The target is a Sel1 repeat family protein from Gammaproteobacteria: MAERTSTENLLAEDMMALRSGIAAFETKQFVRAYQLLSPLAKAGNLDAQYRLAIMAQNGLGMVANQKEAEHWMRVAAEQGFDLAQHGLGFMYMQGECVKQDVPTRFPRNLK

The starting nanobody, numbered sequentially along its chain, is: QVQLQESGGGLVQAGGSLRLSCAKSGRGVSINLYGWFRQAPGKEREFVAAIRSVDDRTNYADSVKGRFTILRDKGMNTAYLQMNSLEPEDTAVYYCAAFSIDASRPEPTPFWGQGTQVTVSS

Structure prediction before any mutation:
């Protein structure tokens, strides 16, 4: 009981922000999604990082910013997040990444 | 798969200090909270300290406030417990815990270390 209460209080805010941020993203409330997800992405949450990358890449609720998109996609991909690994590969196929050594062949992940 | 490895336990005289470390390995899961718990012989496991990854906000059990400090590496791969002014009542196996959140799950997912013994002699 005490151990759950102590950790539950610290995590409840993050759980609410993550759920609300993803819901906002999926209902195209991108300004709200950014506000809710950005702190979690900075703290290392992989799903938040991925969604920030998508918003930055496509100018969703923000001015498009390819450097920010690549940053978040790469950070999440390097931590093993499958969607971000595919997203990073797609960025290289589109010529959106200029400073990382990634496969230059056409699409290795279509196997 | 997340794995946690504690180190830094041992024998120390009352009034002494120890620093415990908890190294995370594994990929694909982010950690939202690191915590330390302890279990003394014949007692239930109890909360000691926790640190939130988003802003480093901390929480401590009353019995350790002012004596123990939880810290973490900015890379979020290592958490620490600095234990000062140790008392015989602090003798326990100390466990590191890490908690991950996922929008698809109703509750956070815990990961536990194997524990490290701390013994405080009079």
């Amino acid at each position: 009981m005490a151990e759950r209460t102590s950790t539950e209080n610290l995590l409840a805010e993050d759980m609410m922000a993550l759920r609300s941020g993803i819901a906002a993203f999926e209902t195209k409330q991108f300004v709200r999604a950014y506000q809710l997800l950005s702190p979690l992405a900075k703290a290392g949450n992989l799903d938040a990082q991925y969604r920030l990358a998508i918003m930055a890449q496509n100018g969703l609720g923000m001015v498009a910013n390819q450097k920010e998109a690549e940053h978040w996609m790469r950070v999440a991909a390097e931590q093993g997040f499958d969607l971000a690994q595919h997203g990073l590969g797609f960025m290289y196929m589109q010529g959106e990444c200029v400073k990382q050594d990634v496969p230059t062949r056409f699409p290795r992940n279509l196997k | 798969q997340v794995q946690l490895q504690e180190s830094g336990g041992g024998l120390v005289q009352a009034g002494g200090s120890l620093r415990l470390s908890c190294a995370k390995s594994g990929r694909g899961v982010s950690i939202n909270l690191y915590g330390w718990f302890r279990q003394a012989p014949g007692k239930e496991r109890e909360f000691v300290a926790a640190i939130r990854s988003v802003d480093d906000r901390t929480n401590y059990a009353d019995s350790v406030k002012g004596r123990f400090t939880i810290l973490r590496d900015k890379g979020m791969n290592t958490a620490y417990l600095q234990m000062n002014s140790l008392e015989p009542e602090d003798t326990a196996v100390y466990y590191c815990a890490a908690f991950s959140i996922d929008a698809s799950r109703p509750e956070p997912t815990p990961f536990w270390g194997q524990g490290t013994q701390v013994t405080v002699s009079s």

Every structure and outcome here is a computed prediction, and no affinity has been measured.

What happens when the starting nanobody, our first reference, takes G to P at position 28 in CDR1 and S to R at position 53 in CDR2?

Result: Predicted affinity rises, and this mutant becomes the reference. R53 reaches target A43, which serine only grazed, and hydrogen bonds to its backbone. P28 rests against target Q79 but gives up glycine's backbone hydrogen bond there. Nearby, binder R27 loses its hold on target E78 and Q79, while binder I101 gains a backbone hydrogen bond to target N45. Arginine's reach may help, though neither mutation is tested alone.

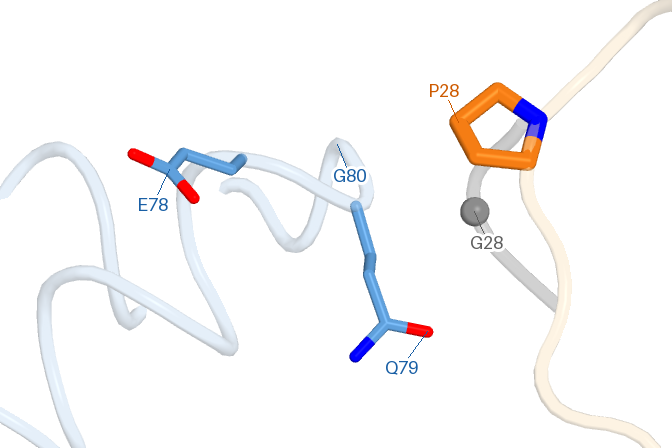
G to P at position 28 near target E78, Q79 and G80, with the old binder laid onto the new pose, the old side chain gray, the new one orange and target residues blue. Only one of the repeated predictions is pictured each time, with dashes for its possible hydrogen bonds; the text goes by what most predictions agree on, which may be fewer bonds.

How does CDR3 respond to I to M at position 101, D to F at 102, P to W at 106 and P to L at 108?

Result: The mutant falls far behind in the prediction, with no reliable pose. In the reference, I101 nestles against target D14, M15 and L18, P108 touches target L11, and the backbone of P106 bonds to target R19. Replacing both prolines may loosen the loop, outweighing any benefit of removing D102 from beside the like-charged target D47.

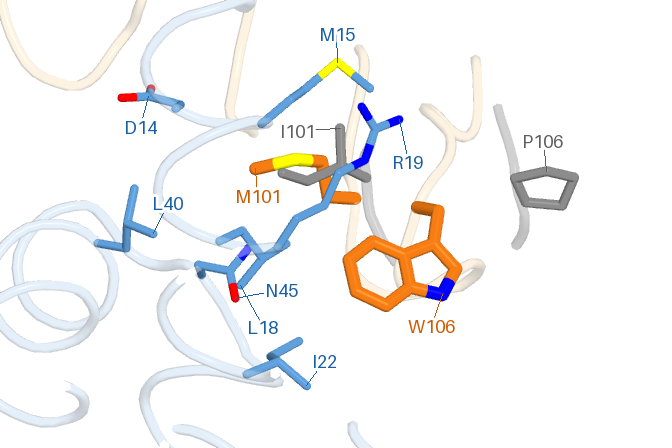
I to M at position 101 and P to W at 106, with target D14, M15, L18 and R19.

What follows from P to A at position 28 in CDR1, with R to Q at 52 and V to L at 54 in CDR2?

Result: These mutations are predicted to destabilize the complex, so the reference stays. Neutral Q52 still touches target L10 but cannot make arginine's salt bridges to target E13 and D14, a likely cost. A28 only brushes target Q79. L54 keeps contact with target P39 and adds A43.

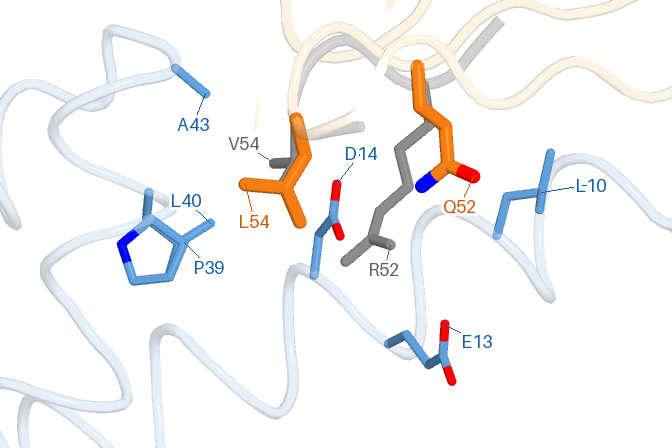
R to Q at position 52 and V to L at 54, with target L10, E13, D14, P39 and A43.

What about I to L at position 101, S to L at 104 and P to E at 106, all in CDR3?

Result: Predicted affinity falls. L101 stays against target D14 and M15 but loses L18 and the backbone bond to N45, suggesting that isoleucine's branching matters. E106 loses the backbone bond to target R19 and forms no salt bridge in its place. Position 104 has no lasting target contact with either side chain.

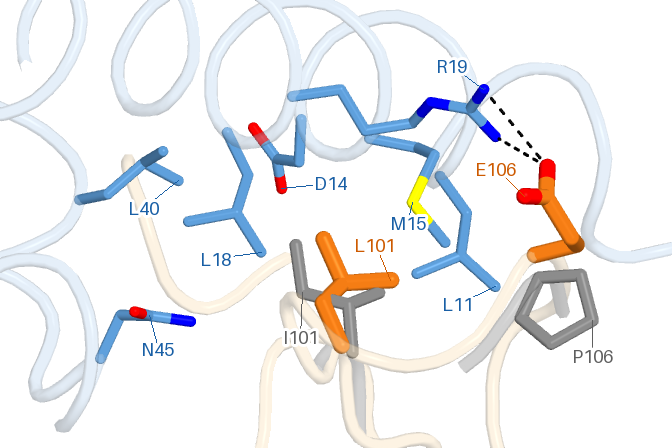
I to L at position 101 and P to E at 106, with target D14, M15, L18, R19 and N45.

How does a mutant fare with L to F at position 33 in CDR1, plus I to S at 101, A to D at 103 and S to F at 104 in CDR3?

Result: It is predicted to destabilize the complex severely, and its placement is uncertain. The reference's L33 fits against target T7, L10 and L11, where a phenyl ring may be too bulky. Serine removes most of the nonpolar surface at 101, and aspartate puts a negative charge where A103 meets target D47. Any of these could contribute.

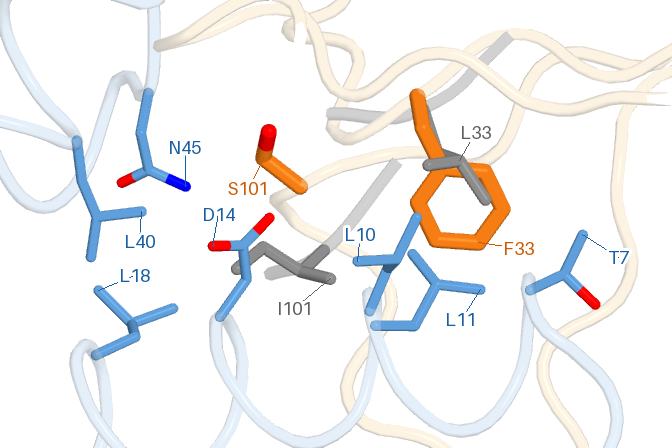
L to F at position 33 and I to S at 101, laid onto the reference pose, with target T7, L10, L11, D14 and L18.

What is the effect of V to I at position 29 and L to H at 33 in CDR1, with D to T at 102 in CDR3?

Result: The mutant comes out ahead in the prediction and is the new reference. Neutral T102 removes a negative charge from beside target D47, plausibly easing repulsion. H33 keeps target L10 and L11 but loses T7, and I29 has no steady contact. Binder N32 now hydrogen bonds to target D14, and binder S30 trades its hold on target G44 for a bond to the backbone of target L46.

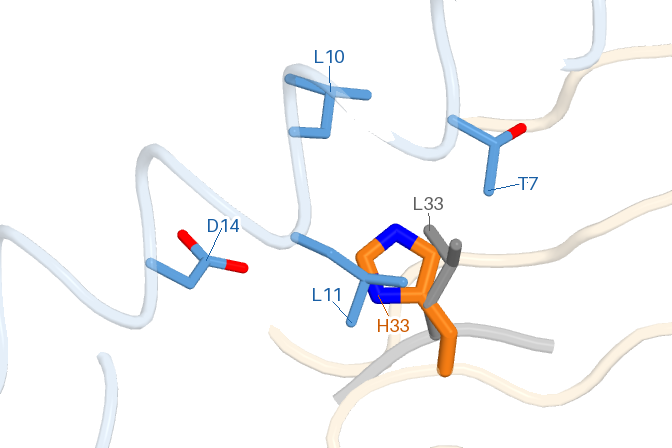
L to H at position 33, with target T7, L10, L11 and D14.

What comes of A to R at position 50 in CDR2 and R to Y at 105 in CDR3?

Result: Predicted affinity drops sharply, and no dependable pose emerges. The small A50 sits against target T7, where a long, charged arginine may not fit. R105 only skims target M15 and R19 in the reference, so crowding at 50 is a plausible but unproven cause.

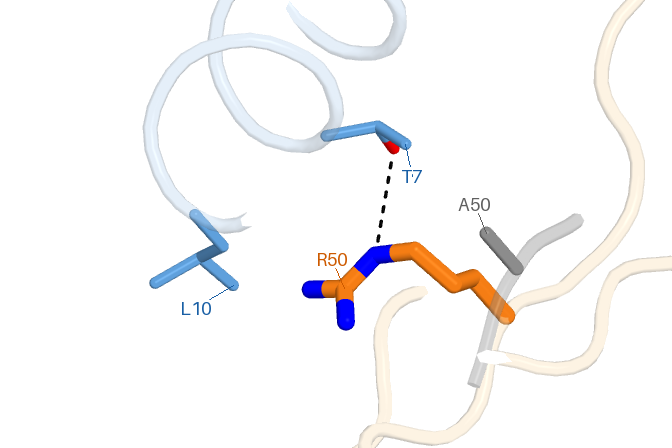
A to R at position 50, with target T7 and L10.

How does the complex respond to R to I at position 52 and R to W at 57 in CDR2, with P to Q at 106 and E to D at 107 in CDR3?

Result: This mutant lands far behind in the prediction, without a trustworthy pose. Both arginines lie against target L10 in the reference, and R52 pairs with target D14. Hydrophobic replacements cannot complement this acidic part of the helix. P106, whose backbone bonds to target R19, is replaced too, while E107 has little contact to lose.

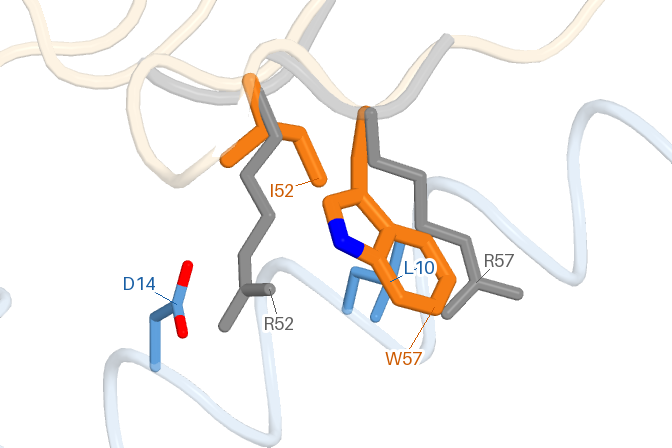
R to W at position 57 and R to I at 52, laid onto the reference pose, with target L10 and D14.

What if four positions return to their starting residues: P to G at 28, H to L at 33, R to S at 53 and T to D at 102?

Result: The reversion is predicted to destabilize the complex greatly. G28 recovers its backbone bond to target Q79, and L33 again touches target T7. However, S53 loses the bond to target A43, binder S30 loses its bond to target L46, and D102 restores a negative charge to CDR3. The losses appear to outweigh the recovered contacts.

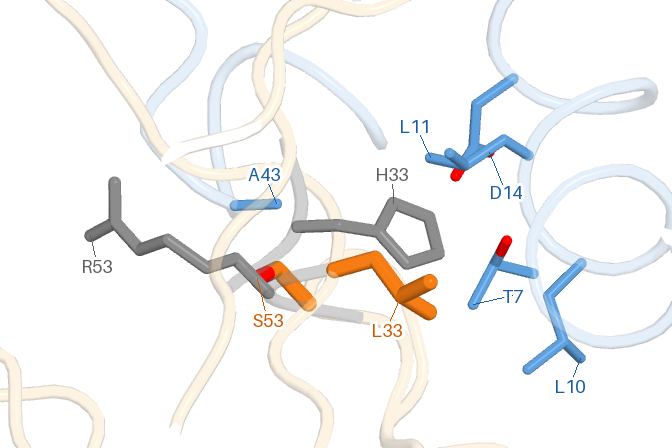
H to L at position 33 and R to S at 53, with target T7, L10, L11 and A43.

What happens in CDR1 with P to E at position 28, I to L at 31, N to H at 32 and H to L at 33?

Result: The combination is predicted to stabilize the complex and takes over as the reference. H32 hydrogen bonds to both target D14 and N45, whereas asparagine bonded only to D14; its ring offers two polar nitrogens. L33 regains target T7, and binder R57 forms a salt bridge with target E13. E28 and L31 make only glancing contacts. Since L33 appears here as well as in the reversion, it is unlikely to explain that setback alone.

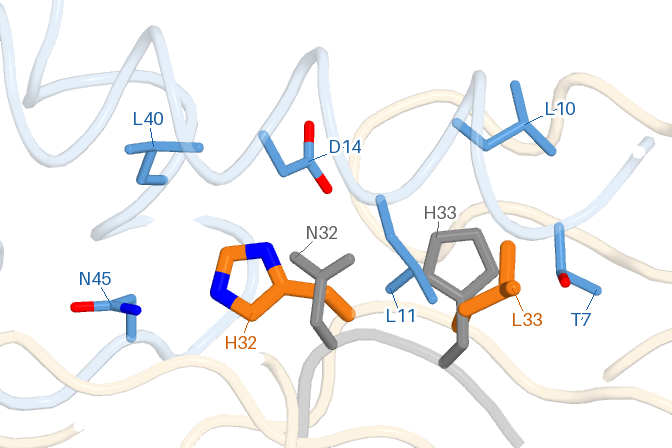
N to H at position 32 and H to L at 33, with target T7, L10, L11, D14 and N45.

How do L to I at position 31 in CDR1 and F to R at 99 in CDR3 play out?

Result: Predicted affinity falls steeply. The contacts change little: position 31 still grazes target A43, and R99 touches target L11 as phenylalanine does. A charge against this nonpolar leucine is the likelier problem, especially as earlier references also carry I31.

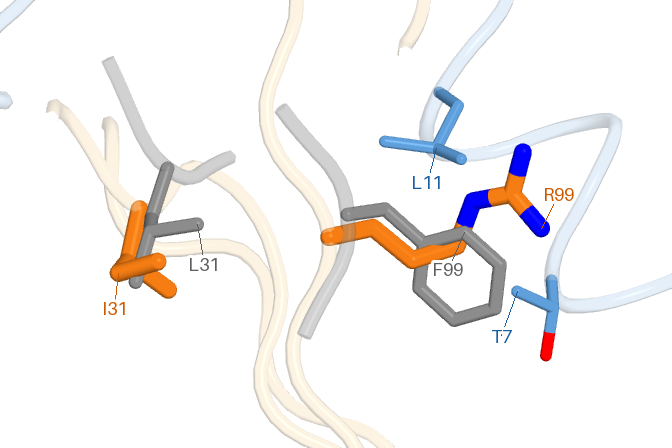
F to R at position 99 and L to I at 31, with target T7 and L11.

What about N to A at position 59 in CDR2, with F to V at 99, T to S at 102 and P to T at 106 in CDR3?

Result: The mutant comes out behind in the prediction. Alanine cannot make N59's hydrogen bond to the backbone of target S6, and binder framework residue F47 also loses touch with that serine. V99 still meets target L11, though with a smaller side chain. S102 changes little, and T106 gains a backbone bond to target R19 that evidently does not compensate.

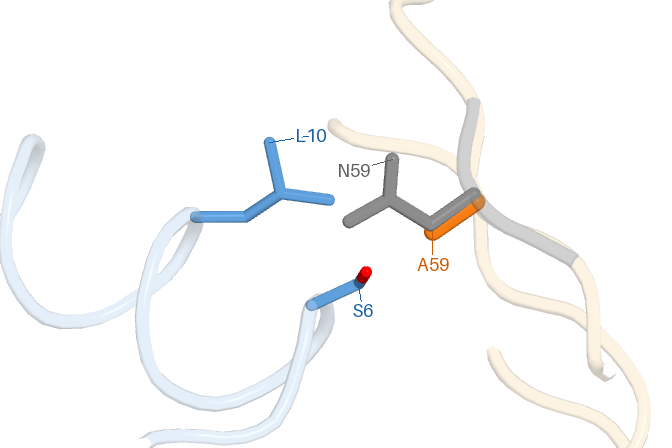
N to A at position 59, with target S6 and L10.

What follows from R to I at position 53 in CDR2 and P to L at 108 in CDR3?

Result: The pair is predicted to destabilize the complex. Isoleucine has no side-chain donor for the backbone of target A43, so that hydrogen bond disappears, as it does with serine. L108 keeps proline's contacts with target L11 and M15, although it may leave the loop more flexible.

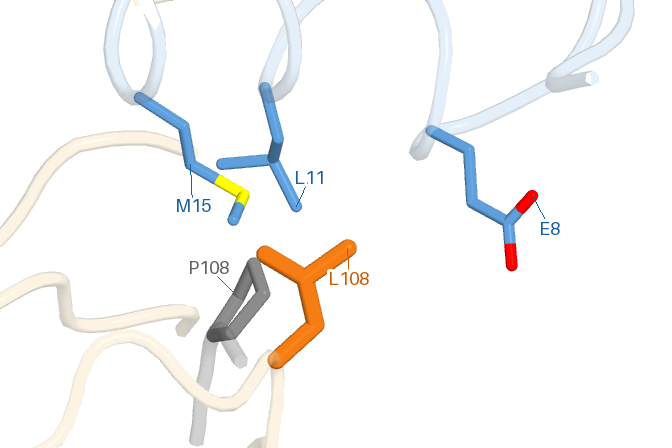
P to L at position 108, with target E8, L11 and M15.

What is the effect of R to Q at position 27 and S to R at 30 in CDR1, with R to W at 52 in CDR2?

Result: Predicted affinity is much lower, and the model finds no convincing pose. Tryptophan cannot replace R52's salt bridge to target D14. Arginine is also far larger than S30, which tucks against target N45 and bonds to the backbone of target L46. R27 has only a fleeting contact with target Q79 to give up.

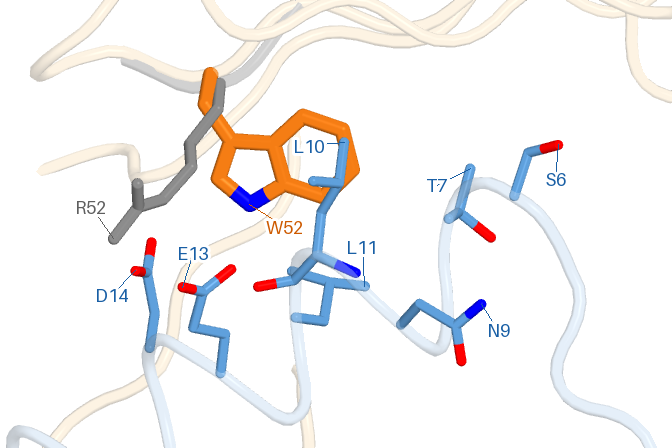
R to W at position 52, laid onto the reference pose, with target L10, E13 and D14.

How does a mutant fare with H to S at position 32 in CDR1, plus A to Q at 50, R to T at 52 and N to H at 59 in CDR2?

Result: It trails by a wide margin in the prediction, with its pose unresolved. H32 and R52 both engage target D14 in the reference, and their short replacements probably cannot reach it. The mutant also enlarges position 50 beside target T7 and replaces the asparagine bonded to target S6.

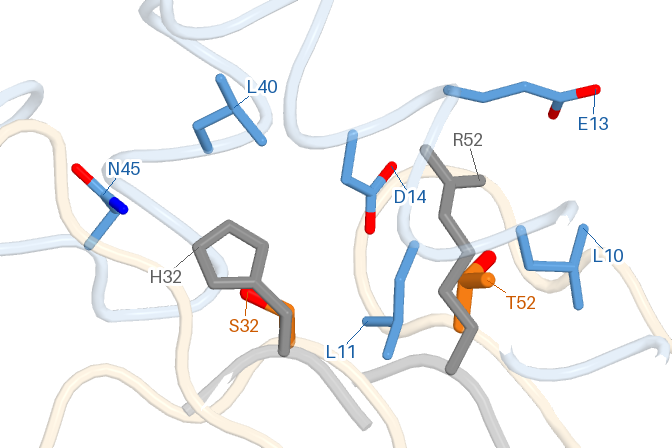
H to S at position 32 and R to T at 52, with target L10, E13, D14 and N45.

What comes of S to V at position 30 in CDR1, R to F at 53 and V to F at 54 in CDR2, and P to L at 106 in CDR3?

Result: A large drop in affinity is predicted, and no pose is reliable. Valine and phenylalanine lack the donors that S30 and R53 offer to the target backbone at L46 and A43. A ring at 54 may also crowd target P39 and A43, where valine sits. P106 makes little contact in this reference.

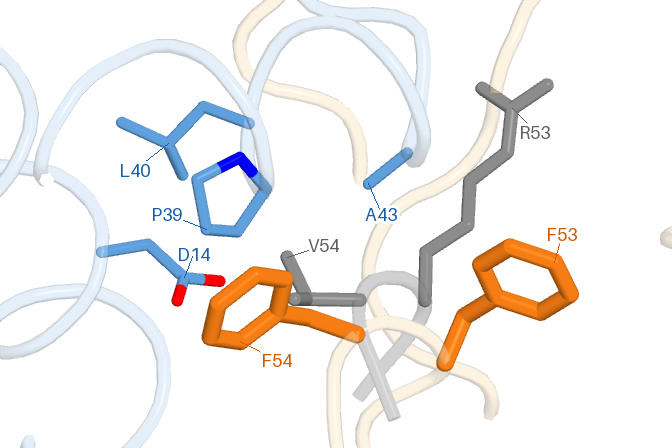
V to F at position 54 and R to F at 53, with target P39, L40 and A43.

What happens with R to P at position 27 in CDR1, and A to T at 103 and E to F at 107 in CDR3?

Result: The mutant finishes behind in the prediction. T103 keeps alanine's contacts with target D47, adds a hydrogen bond to it and reaches target I22. Positions 27 and 107 remain marginal, near target Q79 and M15 respectively. The contacts do not explain this outcome.

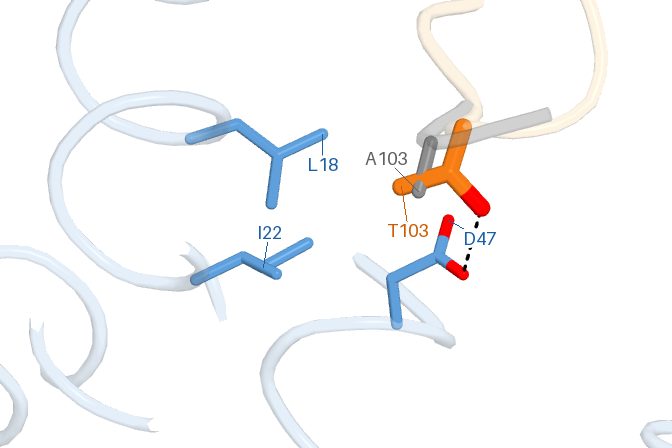
A to T at position 103, with target L18, I22 and D47.

What about S to L at position 30 in CDR1 and P to M at 108 in CDR3?

Result: These mutations are predicted to destabilize the complex markedly, leaving its pose in doubt. Leucine lacks serine's hydroxyl and needs more room beside target N45 and L46. Methionine is nonpolar enough for target L11 and M15 but gives up proline's rigidity. Arginine and valine at 30 also accompany uncertain poses, which suggests a tight, polar site.

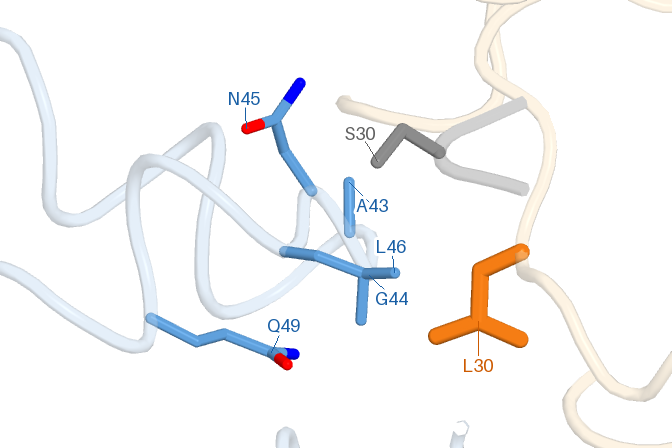
S to L at position 30, laid onto the reference pose, with target G44, N45 and L46.

How does the complex respond to E to T at position 28 in CDR1, with S to Q at 100, T to S at 102 and E to R at 107 in CDR3?

Result: Predicted affinity falls. The mutated residues make little or no target contact before or after, so the effect may be indirect. Binder S30 shifts from target N45 and L46 toward G44, and binder H32 loses its hydrogen bond to target D14. New contacts from binder F99 and I101 to target T7 and L18 apparently do not make up for this.

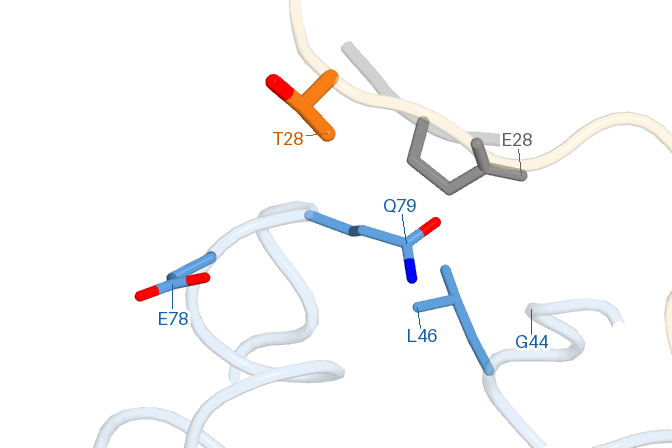
E to T at position 28, with target G44, L46, E78 and Q79.

The best design overall is the reference set by the tenth mutant. It carries E28, I29, L31, H32, R53 and T102, has a confidently modelled interface and comes out far ahead of the start in the prediction.

Its sequence is: QVQLQESGGGLVQAGGSLRLSCAKSGREISLHLYGWFRQAPGKEREFVAAIRRVDDRTNYADSVKGRFTILRDKGMNTAYLQMNSLEPEDTAVYYCAAFSITASRPEPTPFWGQGTQVTVSS

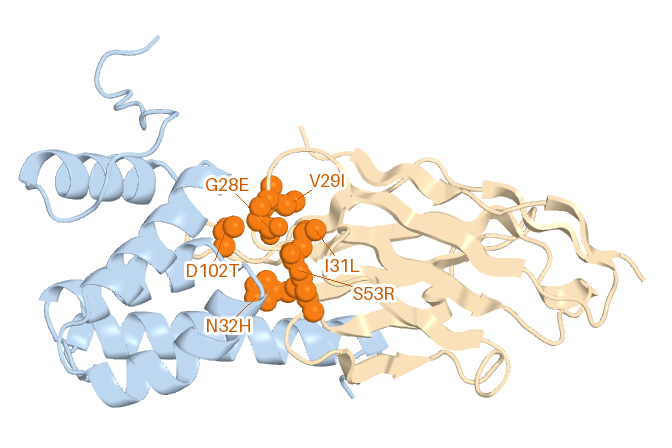
The whole final complex, with the target pale blue, the binder pale orange and side chains that differ from the start as orange spheres.

The predictions favor a binder that covers the target's helical patch of T7, L10, L11 and M15 with nonpolar side chains: L33, F47, F99, I101 and P108. Binder V54 covers target P39 and A43 nearby. The target's acidic D14 and E13 call for positive partners, supplied by R52 and R57, with H32 hydrogen bonding to target D14 and N45. Around these, binder S30, R53 and N59 bond to the target backbone at L46, A43 and S6, while the backbones of I101 and A103 engage target N45 and D47.

Because every mutant combines mutations, the preferences at single positions are inferences. The predictions favor keeping arginine at 52 and 53, a small hydroxyl-bearing residue at 30, isoleucine at 101 and a neutral residue at 102 beside target D47. They argue against bulk at 30 or 50, charge at 99, negative charge near target D47, and replacing the CDR3 prolines or the hydrogen bond donors with larger hydrophobic side chains.